Mutating a minibinder against a PEP-CTERM protein

The target was a PEP-CTERM sorting domain-containing protein from the Alteromonas/Salinimonas group, or possibly one domain of it.

Target sequence: MDIKALVAFAALFLSAQANANFITNGDFQTCDFSGWSLDSDGFGAPADTSDFAIVDNAGQCSAQLSTNNLIPDGISNSLFTQLNLSGVANGTKLDLSFDWLFSGFDLQSDDFSDAFFVLLNNGIDVETLLFGYEDGSGTFSTQIDNTYDGYYLEFMLAPGYNIESFSSTFTFDNVSLTESADVPAPQTSLLLALGLGVLALRRKHVAK

Starting binder sequence: DEEKEFRNKVLKKFKEKYSPEVLNPSFIKFLKAIILLAFAKGIDKEKIEKVLEQYAEADEREVEKKKDDDDD

A model of the two together, with the target as the first chain:
């Protein structure tokens, strides 16, 4: 048995022991919206879903919102998923993160441009995590706790005031919600795997 | 802070003017988001309120369309 193959195999197991992700299909590996709900204007999924797209870039699928079909009387398009934190102990902290990209064609427009929002929403309380109205991209990270059990995590694109030429897009991916690092990590397994690897390498190299 | 005071004042005013069907949770979510955006861009409060009334009237038309579709 090759010692290098054993160390690589152990590393794969250590990687597989990452914290459970509370977001279903947050990386959009299914290349569809499984685990997510669509909403137009608060009336649920529209008949024409072309404003809700999966963007495939060399096998890397991401979610994209646009505003093309909101034209008649639209106020927003959203993709959202419900947080189920009922199994999480009170006071537990969770790390929320996602990658995002906003592209607005009307950047020099009037007072009310297209805008994107990321919300925690339970139908009564709305908390804005991130919003913007200028072209940009990044990785957003924050910490929440288990009191957000039952909230919807919502990615929203709203058209601006004079919507006659809107064509903005809001793209997001790698939506992740995991318990923060104070959960017992597989650090003991990592140290044991590294220790076993070092001992195996020392046996091979003890030719002095 | 000033944004939260304005938001609460507008919502109170709108609850007196518009029905709960018009001021549904999705529309209230949208109003709060637009007010936050408008304050971030420094838009005048009188213009903000005028635009929000236009959104409320548009939502009222959508509610009336849904009511007509659901009647009978």
């Amino acid at each position: 048995m090759d010692i290098k193959a054993l160390v690589a195999f152990a590393a794969l197991f250590l990687s597989a022991q990452a914290n459970a992700n509370f977001i279903t299909n947050g990386d959009f590996q299914t290349c569809d919206f499984s685990g997510w709900s669509l909403d137009s204007d608060g009336f649920g999924a529209p008949a024409d879903t072309s404003d809700f797209a999966i963007v495939d870039n060399a096998g890397q699928c991401s979610a994209q919102l646009s505003t093309n079909n909101l034209i008649p009387d639209g106020i927003s398009n959203s993709l959202f998923t419900q947080l189920n934190l009922s199994g999480v102990a009170n006071g537990t902290k969770l790390d929320l993160s996602f990658d995002w990209l906003f592209s607005g064609f009307d950047l020099q427009s009037d007072d009310f441009s297209d805008a994107f929002f990321v919300l925690l929403n339970n139908g009564i309380d709305v908390e804005t995590l991130l919003f913007g109205y200028e072209d940009g991209s990044g990785t957003f990270s924050t910490q929440i706790d288990n009191t957000y059990d039952g909230y919807y995590l919502e990615f929203m694109l709203a058209p601006g005031y004079n919507i006659e030429s809107f064509s903005s897009t809001f793209t997001f991916d790698n939506v992740s919600l995991t318990e923060s690092a104070d959960v017992p990590a597989p650090q003991t397994s990592l140290l044991l795997a590294l220790g076993l690897g070092v001992l195996a390498l020392r046996r091979k190299h003890v030719a002095k | 802070d000033e944004e939260k005071e304005f938001r609460n004042k507008v919502l109170k005013k709108f609850k007196e003017k518009y029905s709960p069907e018009v001021l549904n949770p999705s529309f209230i979510k949208f109003l709060k988001a637009i007010i936050l955006l408008a304050f971030a861009k420094g838009i005048d409060k009188e213009k903000i309120e005028k635009v929000l009334e236009q959104y409320a009237e548009a939502d009222e038309r959508e509610v009336e369309k849904k009511k007509d579709d659901d009647d009978d």

All structures and effects on binding described here were computed predictions, and none was measured.

The first mutant carried p.Lys29Met, in the binder's second helix. The starting design, its parent, had no reliable placement on the target, so Lys29 had no identifiable partner. Predicted affinity fell. Methionine kept a long, flexible side chain while giving up the positive charge, but the mutant's placement was also uncertain, and no contact could account for the drop.

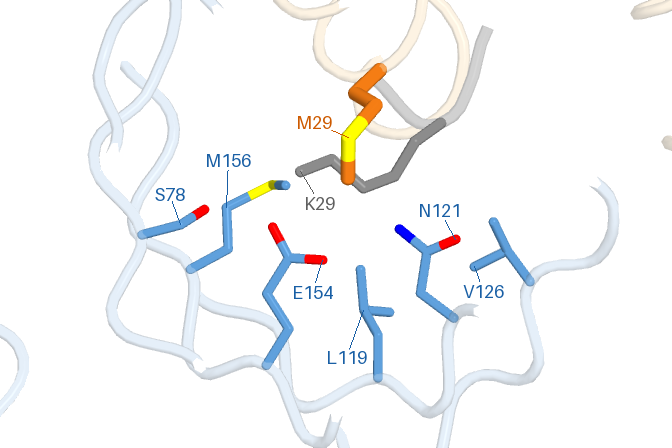
Close-up of p.Lys29Met, with the old side chain in gray, the new one in orange and target residues, including Leu119, Val126, Glu154 and Met156, in blue. These views use one predicted model apiece and draw its polar contacts as dashes; the text goes by what most predictions agree on, which may be fewer bonds.

Further along that helix, p.Ala33Lys replaced a methyl group with a long, charged side chain. The mutant ranked worse than the parent. Neither docked convincingly, so crowding by the larger residue was only a conjecture.

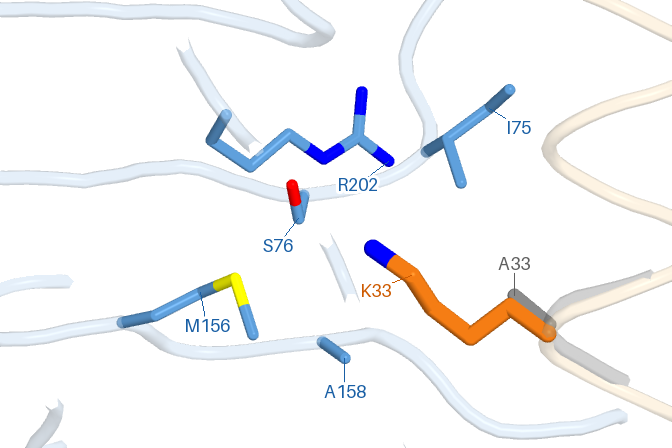
Close-up of p.Ala33Lys with target Ile75, Ser76, Met156 and Ala158, the old binder superposed on the new pose.

The mutation p.Lys41Glu reversed a charge in the second helix, where the lysine's contacts were unresolved. Predicted affinity decreased, and no clear binding mode emerged. The target is rich in acidic residues, so an added carboxylate may have been unwelcome.

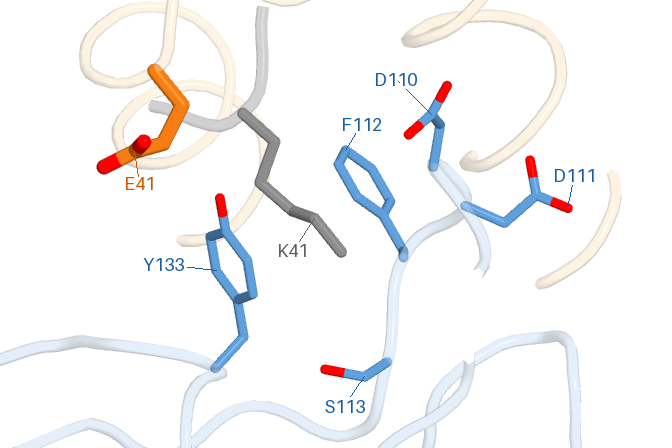
Close-up of p.Lys41Glu with target Asp110, Asp111, Phe112, Ser113 and Tyr133.

In the binder's third helix, p.Lys65His exchanged a lysine of unknown role for a shorter, mostly neutral ring. This was predicted to be damaging. The loss of positive charge might have mattered, though the complex was too uncertain to show it.

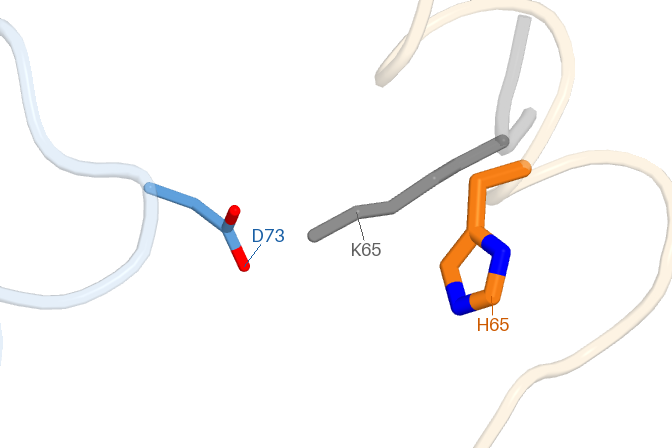
Close-up of p.Lys65His with target Asp73.

The neighboring lysine, also without an assigned partner, was changed by p.Lys66Thr. The mutant scored below the parent and found no settled position. Threonine branches close to the backbone and suits helices less well than lysine, which offered one possible reason.

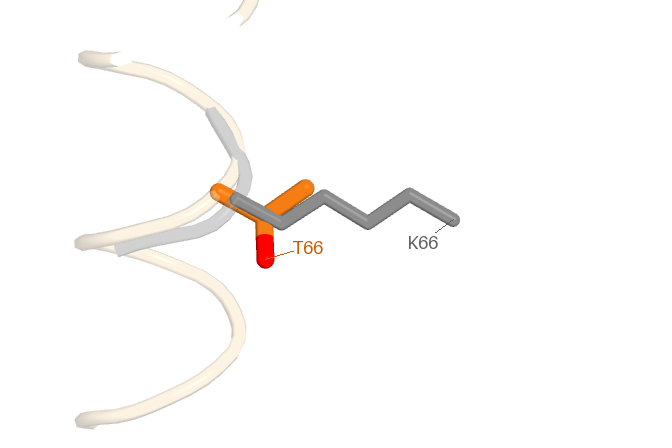
Close-up of p.Lys66Thr, the old binder superposed on the new pose, with no target residue near enough to draw.

With p.Val51Leu, a hydrophobic side chain in the third helix grew by one carbon. Conservative as the exchange was, predicted affinity went down. Neither residue could be located reliably against the target, leaving the result unexplained.

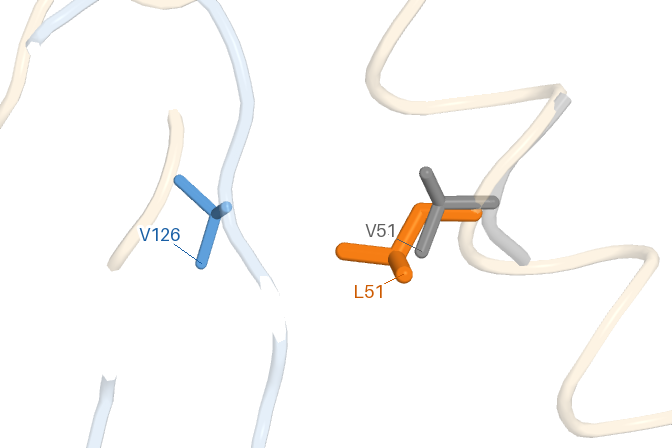
Close-up of p.Val51Leu with target Val126, the old binder superposed on the new pose.

Back in the second helix, p.Leu37Lys put a charge in place of a leucine whose partners were undetermined. It ranked worse, with the docking still ambiguous. A surface suited to hydrophobic packing may have been lost.

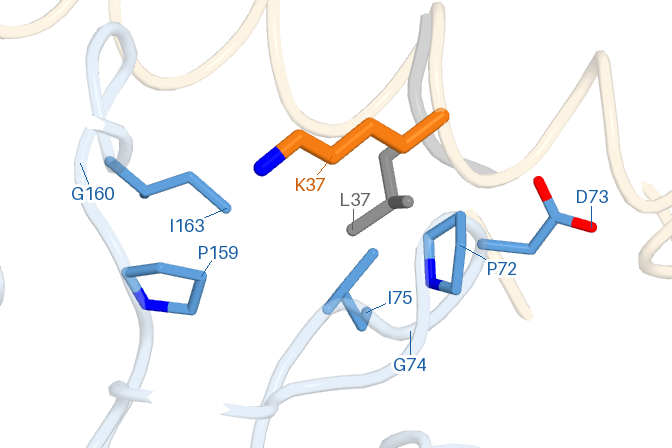
Close-up of p.Leu37Lys with target Pro72, Asp73, Gly74, Ile75, Pro159 and Gly160, the old binder superposed on the new pose.

The mutation p.Lys47Pro altered the early part of the third helix, where no target contact had been established. Predicted affinity fell, and the placement stayed doubtful. Proline removed a charge and restricted the backbone, and this mutant could not separate the two effects.

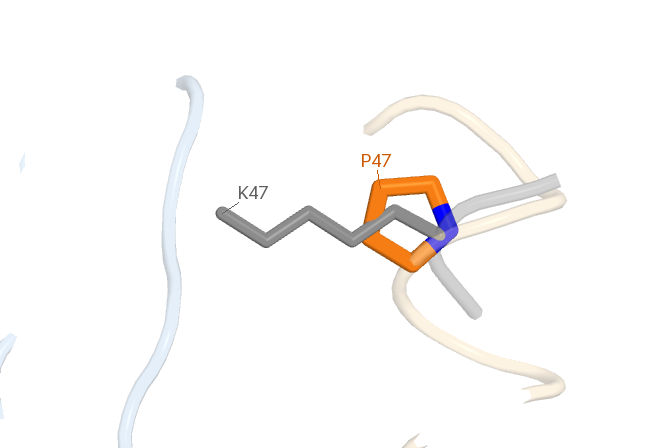
Close-up of p.Lys47Pro, the old binder superposed on the new pose, with no target residue within drawing range.

In the loop between the second and third helices, p.Ile43Lys made a hydrophobic binder residue charged. The mutant scored below the parent, and neither gave interpretable contacts. Extra positive charge was apparently not enough in itself to attract this acidic target.

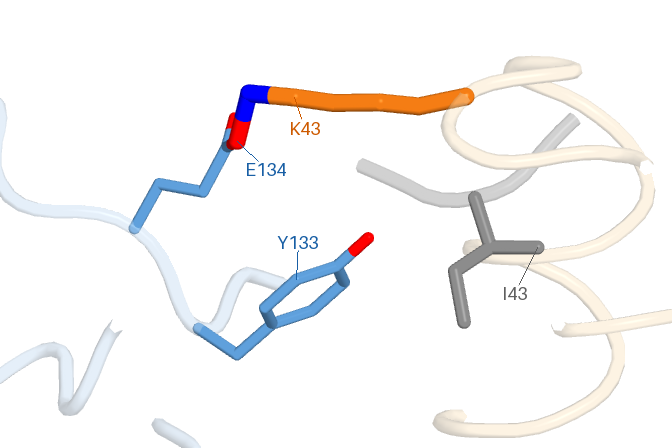
Close-up of p.Ile43Lys with target Tyr133 and Glu134, the old binder superposed on the new pose.

Binder position 29 was changed again by p.Lys29Gln, this time to a neutral, polar amide. Predicted affinity decreased without the binding mode becoming clearer. Methionine and glutamine both lacked lysine's charge, which suggested that the charge was useful here.

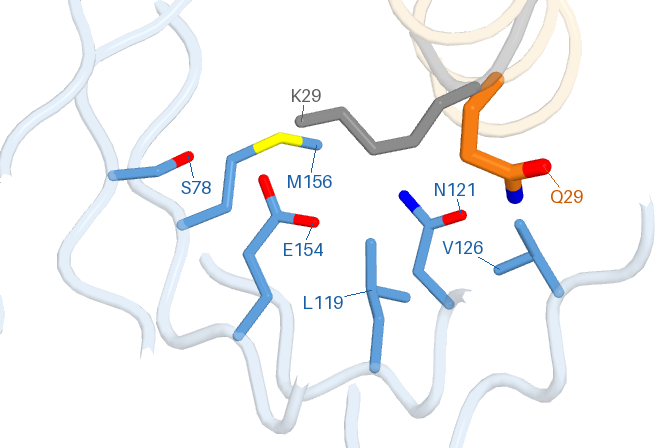
Close-up of p.Lys29Gln with target Ser78, Leu119, Asn121, Val126, Glu154 and Met156.

The same exchange was made in the third helix as p.Lys47Gln. It ranked worse and gave no dependable complex. Glutamine fits helices well, so the lost charge was a more plausible common cause for both results at this position than proline's rigidity.

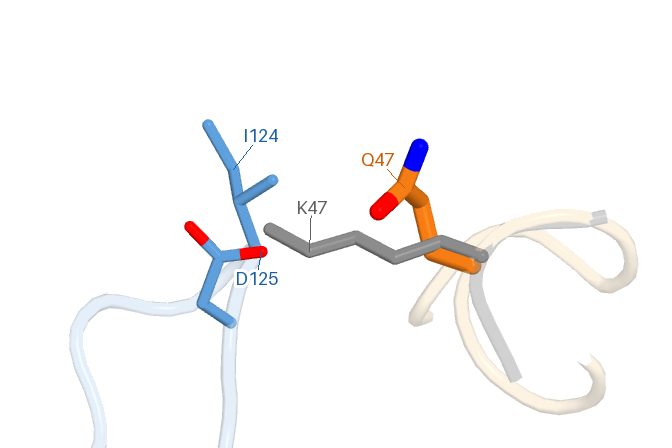
Close-up of p.Lys47Gln with target Ile124 and Asp125, the old binder superposed on the new pose.

The double mutant p.Lys66His/p.Asp72Asn combined a ring in the third helix with a neutral amide at the binder's C-terminus. Neither original residue had a known partner. Predicted affinity rose sharply, and this mutant became the parent. It had a defined pose, with His66 resting against Phe43 in a target loop and Asn72 making no lasting contact. A histidine ring can pack against phenylalanine in a way that threonine cannot, which fitted the earlier result at position 66. Removing a negative charge from the tail could also have helped, however, and neither mutation was tested alone.

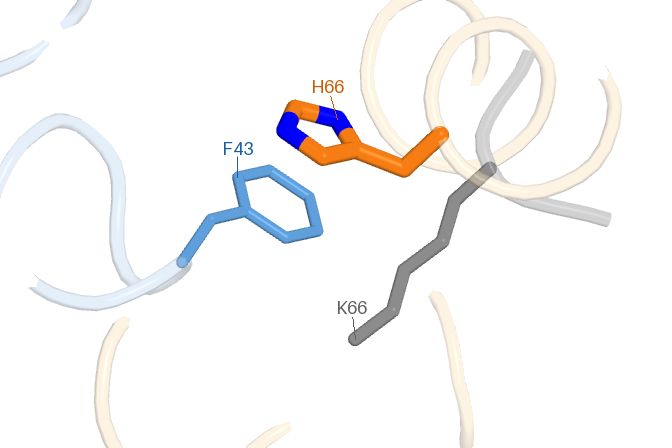
Close-up of p.Lys66His with target Phe43.

Next came p.Gln54Ile in the third helix, where the glutamine had leaned on Tyr161 in a target loop. The mutation was predicted to be advantageous and was carried forward. Ile54 held no consistent contact with the target in this model, so the contacts did not explain the gain. An indirect effect on the packing of the binder's helices was possible.

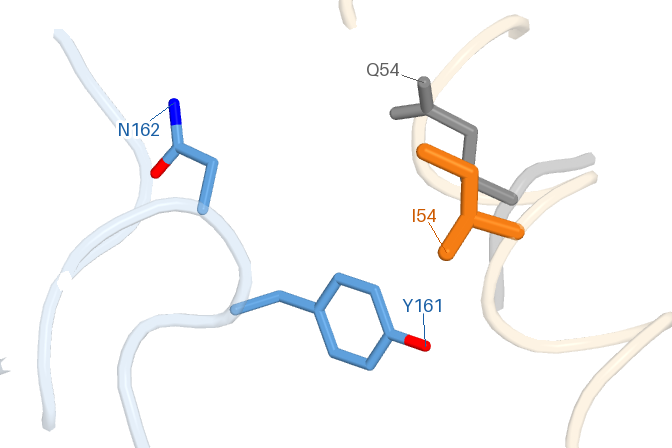
Close-up of p.Gln54Ile with target Tyr161 and Asn162.

The pair p.Leu36Arg/p.Val63Pro changed the second and third helices together. Binder Leu36 had lain against Thr128 and Phe131 on the target's strands, and Val63 against target Phe43. Predicted affinity fell steeply, so the parent was kept. The mutant no longer had a trustworthy pose. Arginine may have brought a charge onto a largely nonpolar patch, and proline, which lacks a backbone amide hydrogen, may have distorted the helix facing Phe43. Either or both could have been responsible.

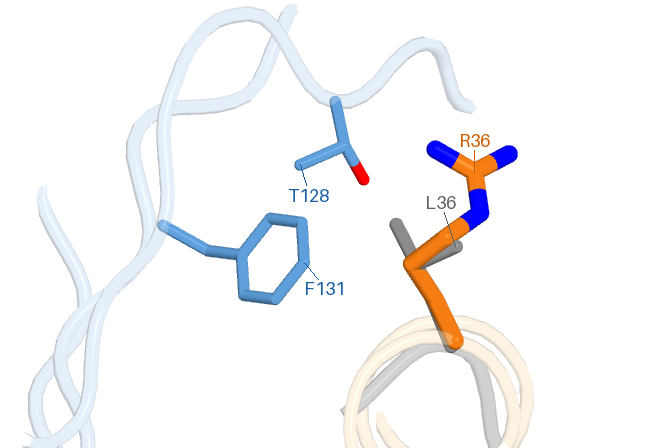
Close-up of p.Leu36Arg with target Thr128 and Phe131, the mutant superposed on the earlier design's pose.

The mutation p.Glu62Ile replaced a third-helix glutamate that had touched target Phe43. This mutant scored far above the parent and took its place. Ile62 still met Phe43 and also fitted against target Asp41, Asp73, Gly74 and Ile75. Elsewhere, binder Lys29 gained packing with target Met156, binder Tyr55 hydrogen-bonded to the backbone of target Pro159, and binder Lys65 formed a salt bridge with target Asp73. Glutamate had probably been a poor match for a site combining hydrophobic side chains with aspartates. Isoleucine could fill it without charge repulsion, perhaps letting the whole binder seat more closely.

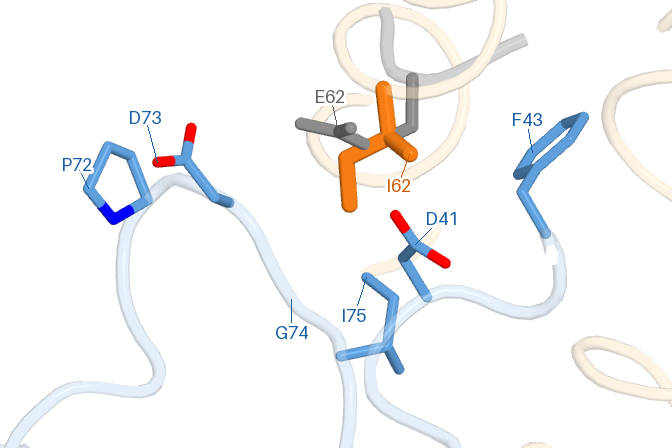
Close-up of p.Glu62Ile with target Asp41, Phe43, Pro72, Asp73, Gly74 and Ile75.

In the binder's first helix, p.Phe14Leu shrank an aromatic residue that had made no persistent contact with the target. The mutation was predicted to be tolerated, with affinity essentially unchanged, and the parent was retained. Leu14 also stayed clear of the target, and probably preserved enough hydrophobic bulk for the fold.

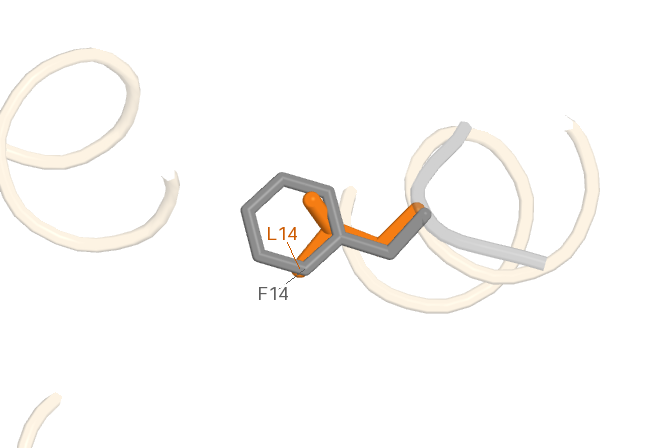
Close-up of p.Phe14Leu, with no target residue close enough to appear.

The best design overall was p.Gln54Ile/p.Glu62Ile/p.Lys66His/p.Asp72Asn. It ranked far better than the starting design and had a confidently modelled interface.

Final binder sequence: DEEKEFRNKVLKKFKEKYSPEVLNPSFIKFLKAIILLAFAKGIDKEKIEKVLEIYAEADERIVEKHKDDDDN

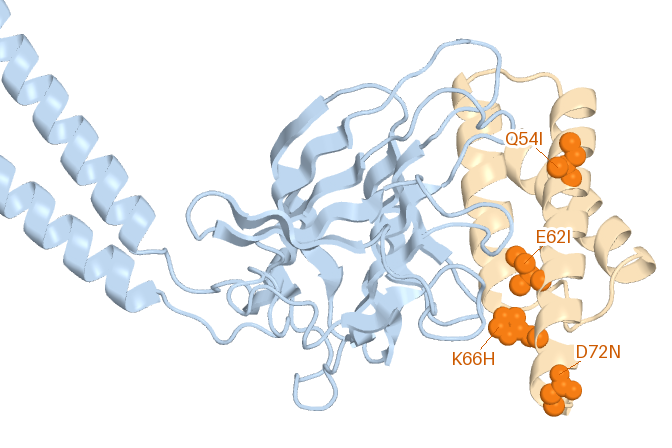
The whole final complex, with the target in pale blue, the binder in pale orange and side chains that differ from the start as orange spheres.

Taken together, the predictions favored nonpolar side chains along the binder's second and third helices. In the final model, binder Ala33, Leu36, Leu37 and Ala40 covered the target strands around Phe117 and Phe131, while binder Phe27 and Phe30 met target Ile75. Binder Ile34, Ala38, Ile43, Ile48 and Val51 gathered around target Phe112. Binder Val51, Tyr55 and, in this model, Ile54 lay against target Tyr161. The clearest single gain came from a branched hydrophobic residue at binder position 62, beside target Phe43 and Ile75. Binder Val63 and His66 completed that patch, with the histidine also hydrogen-bonding to target Asp41.

The predictions also favored lysines facing the target's acidic residues. Binder Lys29 paired with target Glu154, Lys41 with Asp106, Lys47 with Asp111 and Lys65 with Asp73. Every replacement tried at these positions had ranked worse, although all were made before a reliable pose existed. The choices to avoid, by these predictions, were losing those charges, placing glutamate at binder position 62 or lysine at 33, 37 or 43, enlarging Val51 to leucine, and combining arginine at 36 with proline at 63.